# Antibody edits against a Parabacteroides RelE/ParE family toxin

The site on this type II toxin-antitoxin system toxin posed a mixed chemical problem: its helices placed glutamates and an arginine beside leucines and phenylalanines. An antibody Fv had to cover the hydrophobic side chains while leaving the charged ones with polar partners or water. All structures and binding outcomes described here were computed, and none was measured.

Target sequence: MDGQLSRKKVIGSPIYEESLERIFVEGIERFGIFQARKYLEHILNTVEKLENDYPYYPECRHLATKSRMYRNIILDSHLIIYRITEERIEVLDIVHSASSMRKIKQARNIHIE

Starting Fv: VH: QVQLQQPGTELVNPGASLKMSCKTSGYTFTSHWMHWVKQTPGQGLEWIGAIYPKNGKTSYSQKFKGKATLTTDTSSSTAYMQLSSLTSEDSAVYYCARRSFFSLNYWGQGTSVTVSS VL: QIVLTQSPSSLAVSVGEKVTLSCKSSQSLENDPLADMLFAWYQQKSGRSPKLLLHWTSRRYSGVPDRFTGSGSGTDFTLTISSVKAEDLAVYYCQQFYNNPFTFGGGTKLEIK

Predicted starting complex, target first:
């Protein structure tokens, strides 16, 4: 692995933004505000670090490509699905860990301008 | 590809009413509050109010109660603001802006309203 | 209502200089589990709509350069630009979401010498 890959900007999709807000609201209802906030901060910090950490997460098995551009971050209850491009890191969605293969595969259809 | 499209300019007579649109695309229209903001050179940005399209709930700044009326059409994913009894003080640029969490992360390009006598 | 007072009202600086912009709230934004989430900064260039710059007091929105940082709590909030660039010519606004009306500050105009 190239340990000197350049830093890339990280951009979140509108779908990821909607999913993240839903996770936060549901977390408040189920676990209370302090736990929901702590989890949300963990997600946000993890995504922020992708500008340097993008090479080190595993390929998303349901989205295999020759370049291995589709990656996922496995959290306790969720997967963060992202895509490595020449210009930037694109955070496509965050889905429940038990999400179907079909739902995970749909992330490749998400476009970011 | 979230877009909020507003008409560019409106020239209106004093005393009239004006209903302006904010047509949205690229996100789930019913899942986000839509905010409206007035901008004048002397007063900067002023919050007018917001509407939640899923259920039509509104929240208004007290300054704009009776002046602004917020509505939506969910079938066309469009938010509307009506300004009544226009005066020269209503001449401004008016923005729609979508809320996510507690910030306005997407803005329309603004409608420039000129009220001329 | 909560009044946000920004200072200075304008300033002119050279490229490469550090800038600190102040936003002071008429009421303390404390003693709420989400208090820091209720404060945002926007950048507006001439002839354009505002853009979200920072949210949650100190978090950069997607795509915002590292030179922009935010801090504060209670009544005192700051936006810092560590090394100003020519494209930073804009008016900067703070906003609170603590109470209706969700007011903006009066703005700080940043000019480049």
């Amino acid at each position: 692995m190239d340990g000197q890959l350049s830093r890339k900007k990280v951009i979140g999709s509108p779908i990821y933004e909607e999913s993240l807000e839903r996770i936060f609201v549901e977390g408040i209802e189920r676990f209370g505000i302090f736990q929901a906030r702590k989890y949300l901060e963990h997600i946000l910090n993890t995504v922020e670090k992708l500008e340097n950490d993008y090479p080190y997460y595993p390929e998303c098995r349901h989205l295999a490509t020759k370049s291995r551009m589709y990656r996922n971050i496995i959290l306790d209850s969720h997967l963060i699905i992202y895509r490595i491009t020449e210009e930037r890191i694109e955070v496509l969605d965050i889905v429940h860990s038990a999400s179907s293969m079909r739902k995970i595969k749909q992330a490749r259809n998400i476009h970011i301008e | 590809q979230v877009q909020l499209q507003q008409p560019g300019t409106e020239l209106v007579n004093p005393g009239a009413s004006l209903k302006m649109s904010c047509k949205t695309s690229g996100y789930t229209f019913t899942s986000h509050w839509m905010h409206w903001v007035k901008q004048t050179p002397g007063q900067g940005l002023e919050w007018i109010g917001a509407i939640y399209p899923k259920n039509g709930k509104t929240s208004y700044s007290q300054k704009f109660k009776g002046k602004a009326t917020l509505t939506t059409d969910t079938s066309s994913s469009t938010a509307y603001m009506q300004l009544s009894s226009l005066t020269s003080e209503d001449s401004a640029v008016y923005y729609c802006a979508r809320r996510s969490f507690f910030s306005l992360n997407y803005w329309g390009q603004g409608t420039s309203v000129t009220v001329s006598s | 209502q909560i009044v946000l007072t920004q200072s200075p009202s304008s300033l002119a600086v050279s490229v490469g200089e550090k800038v600190t912009l102040s936003c002071k709230s008429s009421q303390s934004l404390e003693n709420d589990p989400l208090a820091d989430m209720l404060f945002a900064w926007y950048q507006q260039k001439s002839g354009r709509s505002p853009k979200l710059l920072l949210h949650w007091t100190s978090r950069r929105y997607s795509g915002v350069p590292d030179r922009f940082t935010g801090s504060g709590s209670g009544t005192d909030f700051t936006l810092t630009i560590s090394s100003v660039k020519a494209e930073d010519l804009a008016v900067y606004y703070c906003q609170q979401f603590y109470n209706n009306p969700f007011t903006f500050g009066g703005g700080t105009k940043l000019e480049i010498k």

The prefixes H: and L: mark the antibody's heavy and light chains, and unprefixed residues belong to the target. Numbering is sequential along each chain. Each candidate was built on, and compared with, the best design so far, called the current lead.

## Light-chain CDR2 and CDR3

L:Tyr61→His, in CDR-L2, was predicted to impair binding. The tyrosine had hydrogen-bonded to Glu17, whereas histidine made no stable contact, probably because it was too short to reach the carboxylate. The starting design remained the current lead.

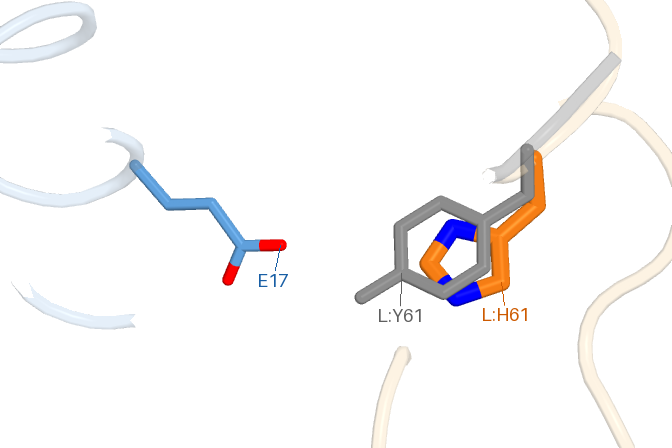
L:Tyr61→His is shown with Glu17, with the old side chain gray, the new one orange and target residues blue, as in all close-ups. Only one of the repeated predictions is pictured each time, with dashes for its possible hydrogen bonds; the discussion ignores those that don't recur across predictions.

With L:Pro101→Arg, in CDR-L3, predicted affinity rose. Neither residue made steady contact with the target. Elsewhere, L:Leu34 gained packing against Phe24, and L:Arg60 lost its salt bridge to Glu48. The effect may have been indirect, but the contacts did not establish its cause. This candidate became the current lead.

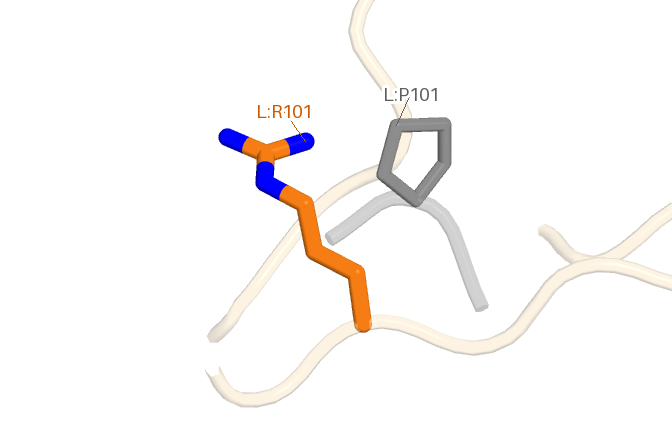
L:Pro101→Arg is shown with the old binder overlaid on the new pose and no target residue near enough to draw.

## Heavy-chain loops and the acidic helix face

Together, H:Arg98→Gly and H:Tyr106→Asn were predicted to impair binding severely. These CDR-H3 residues had given Glu17 a salt bridge and a hydrogen bond, respectively, and neither replacement kept steady contact. The pose shifted: H:Phe101 left Leu20 and Phe24, and H:Thr28 lost a hydrogen bond to Glu18. New contacts, including a salt bridge from H:Arg99 to Glu18, apparently could not compensate. Neither edit was kept.

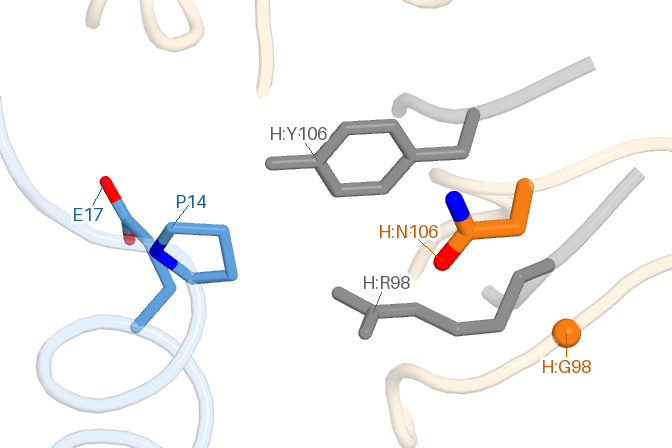
H:Arg98→Gly and H:Tyr106→Asn are shown with Pro14 and Glu17.

Predicted affinity fell sharply with H:Arg99→Glu and H:Tyr106→Phe. Phenylalanine lacked the hydroxyl that had bonded to Glu17, and L:Leu34 lost its packing against Phe24. Position H:99 only grazed Glu21 before and after, but a negative charge so near the glutamates was plausibly repulsive. The two effects could not be separated, and the current lead stood.

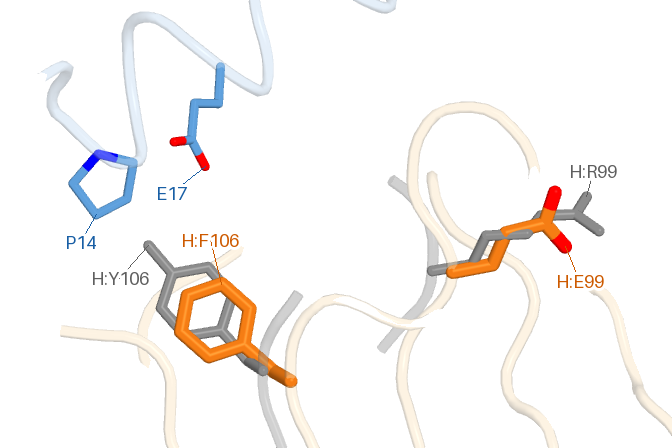
H:Arg99→Glu and H:Tyr106→Phe are shown with Pro14 and Glu17.

H:Asn55→Asp, in CDR-H2, left predicted affinity essentially unchanged and was not adopted. Neither side chain engaged the target, so the added charge was probably too distant to matter.

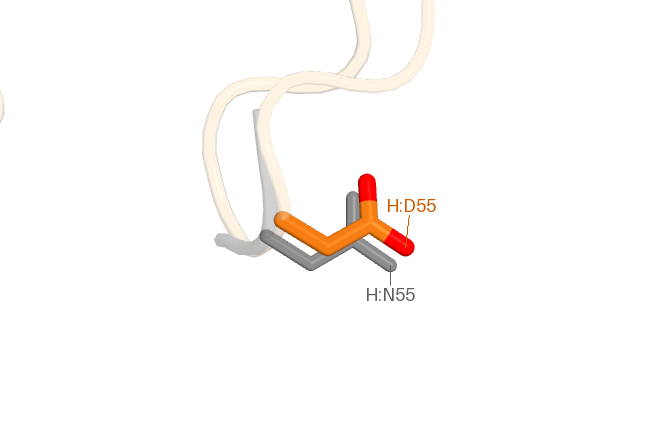
H:Asn55→Asp is shown, with no target residue close enough to appear.

The pairing of H:His32→Gln in CDR-H1 with H:Ser100→Asn in CDR-H3 was predicted to improve binding. The old residues had made only glancing contacts. H:Gln32 now packed against Glu18 and hydrogen-bonded to Glu21, while H:Asn100 rested against Glu17 and bonded to both its backbone and Glu21. The amides likely offered hydrogen-bond donors with suitable reach.

H:Arg98 also gained a salt bridge to Glu18, and L:Asp36 no longer sat close to the like-charged Glu41. Hydrogen bonds from H:Tyr106 to Glu17 and from L:Arg59 to Asn45 were lost. Both edits passed into the current lead.

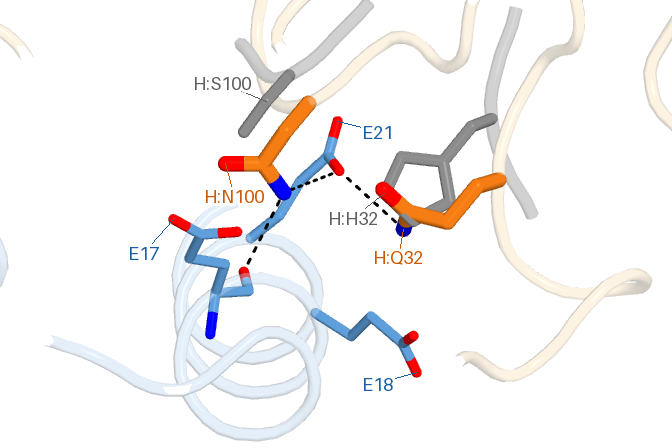
H:His32→Gln and H:Ser100→Asn are shown with Glu17, Glu18 and Glu21.

Combining H:Lys57→Asp with H:Asn100→Ser lowered predicted affinity. The shorter serine lost the asparagine's bonds to Glu17 and Glu21, and H:Gln32 also released Glu21, suggesting that the amides supported each other. Position H:57, in CDR-H2, made no steady contact in either form, although its charge reversal may have contributed. The candidate was set aside.

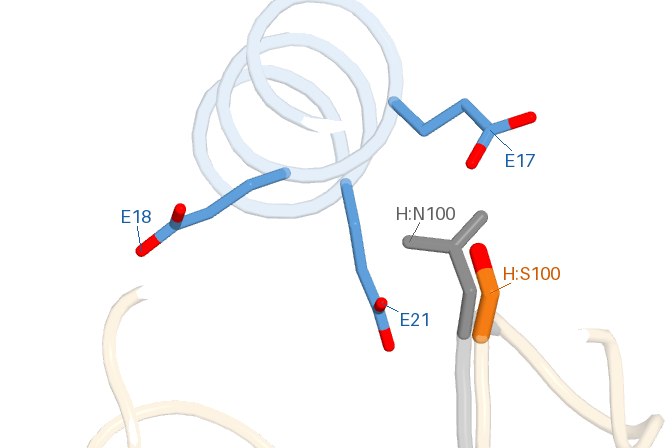
H:Asn100→Ser is shown with Glu17, Glu18 and Glu21.

## The hydrophobic patch and its rim

H:Phe101→His with H:Tyr106→Leu was predicted to impair binding greatly. H:Phe101 had packed against Leu20, Glu21, Phe24 and Leu40, with a backbone hydrogen bond to Glu21, while H:Tyr106 had only brushed Pro14 and Glu17. The candidate could not be placed on the target with confidence, so its contacts were unknown. A polar imidazole may have suited the hydrophobic patch poorly, but that edit was not tested alone. Both were discarded.

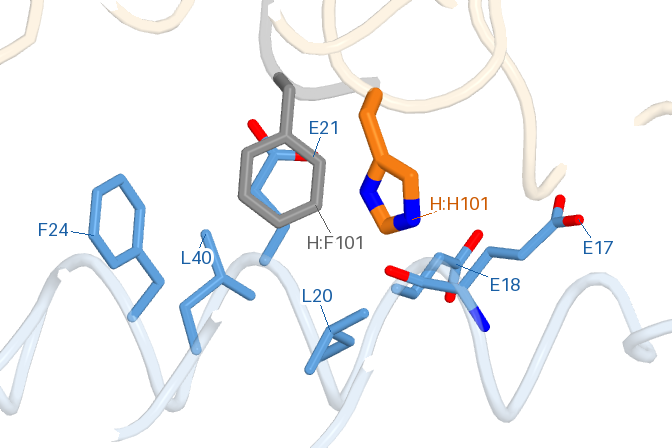
H:Phe101→His is shown with Glu17, Glu18, Leu20, Glu21, Phe24 and Leu40.

A steep fall in predicted affinity followed L:Met37→Gln in CDR-L1 and L:Arg59→Ile in CDR-L2. Methionine had packed against Phe24 and Arg37, but the more polar glutamine retained only Arg37. Isoleucine scarcely reached Leu44, against which the long arginine had lain. Arg37 also lost its salt bridge with L:Asp36 and its hydrogen bond to the L:Pro33 backbone. H:Phe102 gained contact with Phe24, apparently too little to offset these losses, and the current lead was retained.

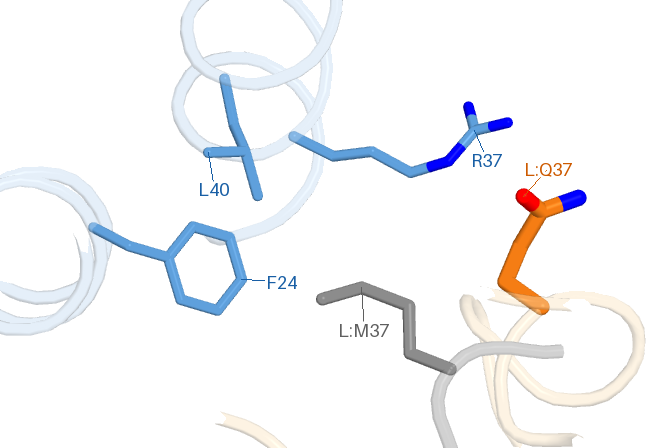
L:Met37→Gln is shown with Phe24, Arg37 and Leu40.

## The CDR1 loops and neighboring contacts

H:Thr28→Gly made no appreciable difference to predicted binding and was not carried forward. Threonine had bonded to Glu18 through both side chain and backbone, and glycine kept only the backbone bond. The hydroxyl therefore seemed to add little.

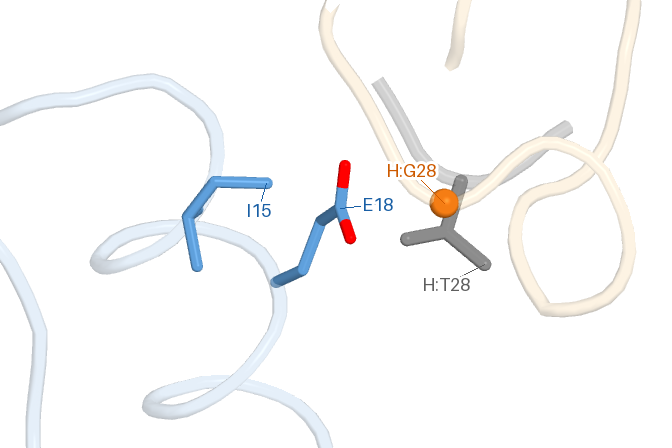
H:Thr28→Gly is shown with Ile15 and Glu18.

Predicted affinity fell when H:Phe101→Leu was combined with L:Pro33→Tyr. Leucine kept the backbone bond to Glu21 and packing against Glu21 and Phe24, but no longer reached Leu20 or Leu40. Tyrosine preserved the proline's contact with Ile33 and backbone bond to Arg37, and added Phe34. L:Trp56 gained contact with Glu41, and L:Arg59 bonded to Asn45 again. Poorer filling of the hydrophobic patch was the likelier cause, though it was not isolated. Neither edit was retained.

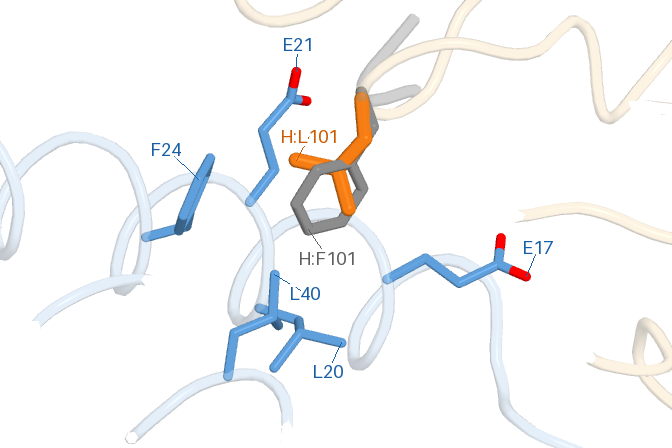
H:Phe101→Leu is shown with Glu17, Leu20, Glu21, Phe24 and Leu40.

H:Asn100→Ser together with L:Asp32→Phe was predicted to impair binding markedly. Serine again lost the bonds to Glu17 and Glu21, and H:Gln32 lost its own to Glu21, while L:Arg59 formed a salt bridge with Glu48. Position L:32 had no stable target contact as either residue, so the contacts did not explain why this fall exceeded the earlier one involving serine. The current lead was unchanged.

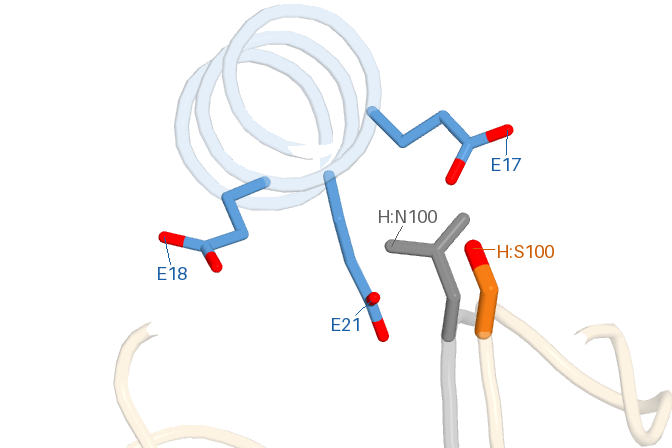
H:Asn100→Ser is shown beside Glu17, Glu18 and Glu21.

With H:Gly26→Ile and L:Pro33→Ile, predicted affinity held roughly level. L:Ile33 kept the contacts with Ile33 and Arg37 and added Phe34, while position H:26 traded a faint contact with Pro14 for one with Glu18. H:Tyr27 gained packing against Ile15, as did H:Thr28 and H:Arg98 against Glu18. This may have balanced the loss of hydrogen bonds from the H:Thr28 backbone to Glu18 and from H:Gln32 to Glu21. The edits were not adopted.

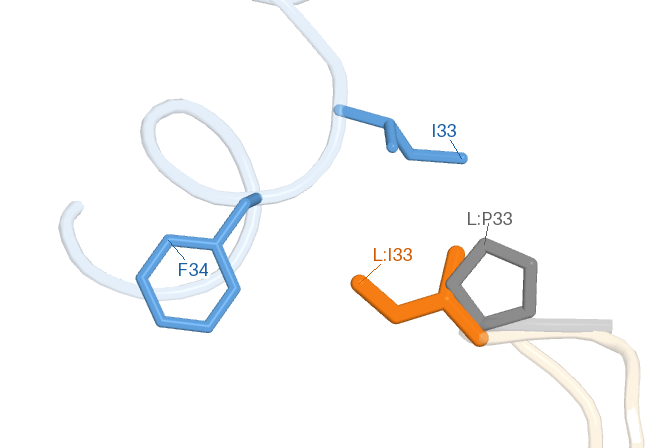
L:Pro33→Ile is shown with Ile33 and Phe34.

H:Thr28→Pro was about neutral for predicted binding. Proline, lacking both a backbone NH and a hydroxyl, replaced the hydrogen bonds to Glu18 with packing against Ile15 and Glu18. H:Ser31 bonded to Glu18, perhaps compensating, and H:Arg98 exchanged its Glu18 salt bridge for a bond to the Pro14 backbone. The current lead kept threonine.

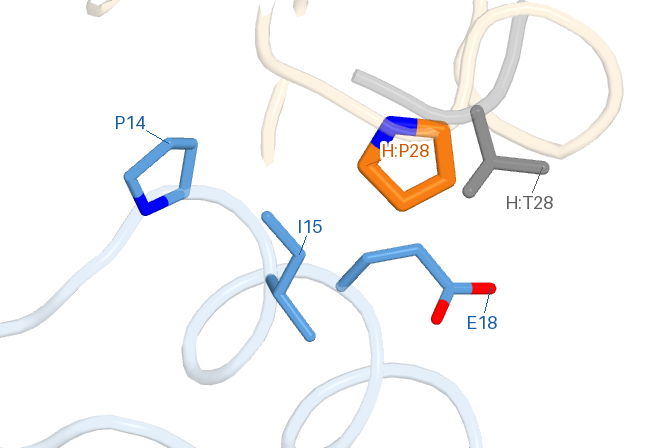
H:Thr28→Pro is shown with Pro14, Ile15 and Glu18.

## The interface as a whole

The best design carried L:Pro101→Arg, H:His32→Gln and H:Ser100→Asn. It was predicted to bind far better than the starting Fv, with a confidently modelled interface.

Final Fv: VH: QVQLQQPGTELVNPGASLKMSCKTSGYTFTSQWMHWVKQTPGQGLEWIGAIYPKNGKTSYSQKFKGKATLTTDTSSSTAYMQLSSLTSEDSAVYYCARRNFFSLNYWGQGTSVTVSS VL: QIVLTQSPSSLAVSVGEKVTLSCKSSQSLENDPLADMLFAWYQQKSGRSPKLLLHWTSRRYSGVPDRFTGSGSGTDFTLTISSVKAEDLAVYYCQQFYNNRFTFGGGTKLEIK

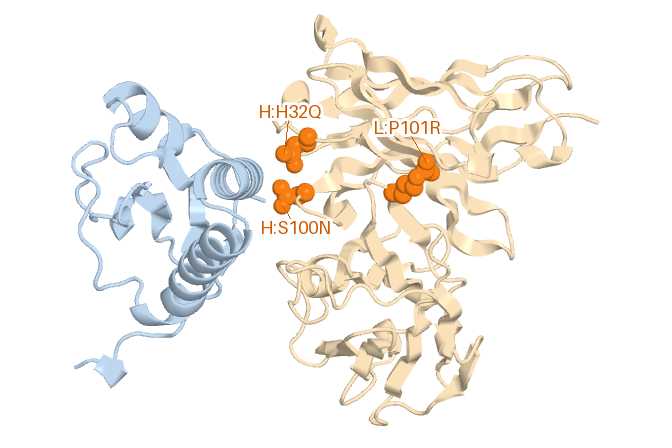
The final complex is shown with the target pale blue, the binder pale orange and the side chains that differ from the start as orange spheres.

Against Glu17, Glu18 and Glu21, the predictions favored positive charge and hydrogen-bond donors with enough reach: H:Arg98, the amides H:Gln32 and H:Asn100, and L:Tyr61, alongside the unedited H:Asn105. At the patch formed by Leu20, Phe24 and Leu40, they favored a large nonpolar ring at H:101, flanked by L:Leu34, L:Met37 and L:Trp56. L:Asp36 paired with Arg37, and L:Arg59 lay against Leu44. Arginine was preferred to proline at L:101 for unclear reasons, while H:28 and H:55 tolerated the substitutions tried.

The predictions argued against shortening the donors that faced the glutamates, placing an acid at H:99, using a smaller or more polar residue at H:101, or giving up the long side chains at L:37 and L:59. Most of these cautions came from paired edits, so the cost of each alone remained uncertain.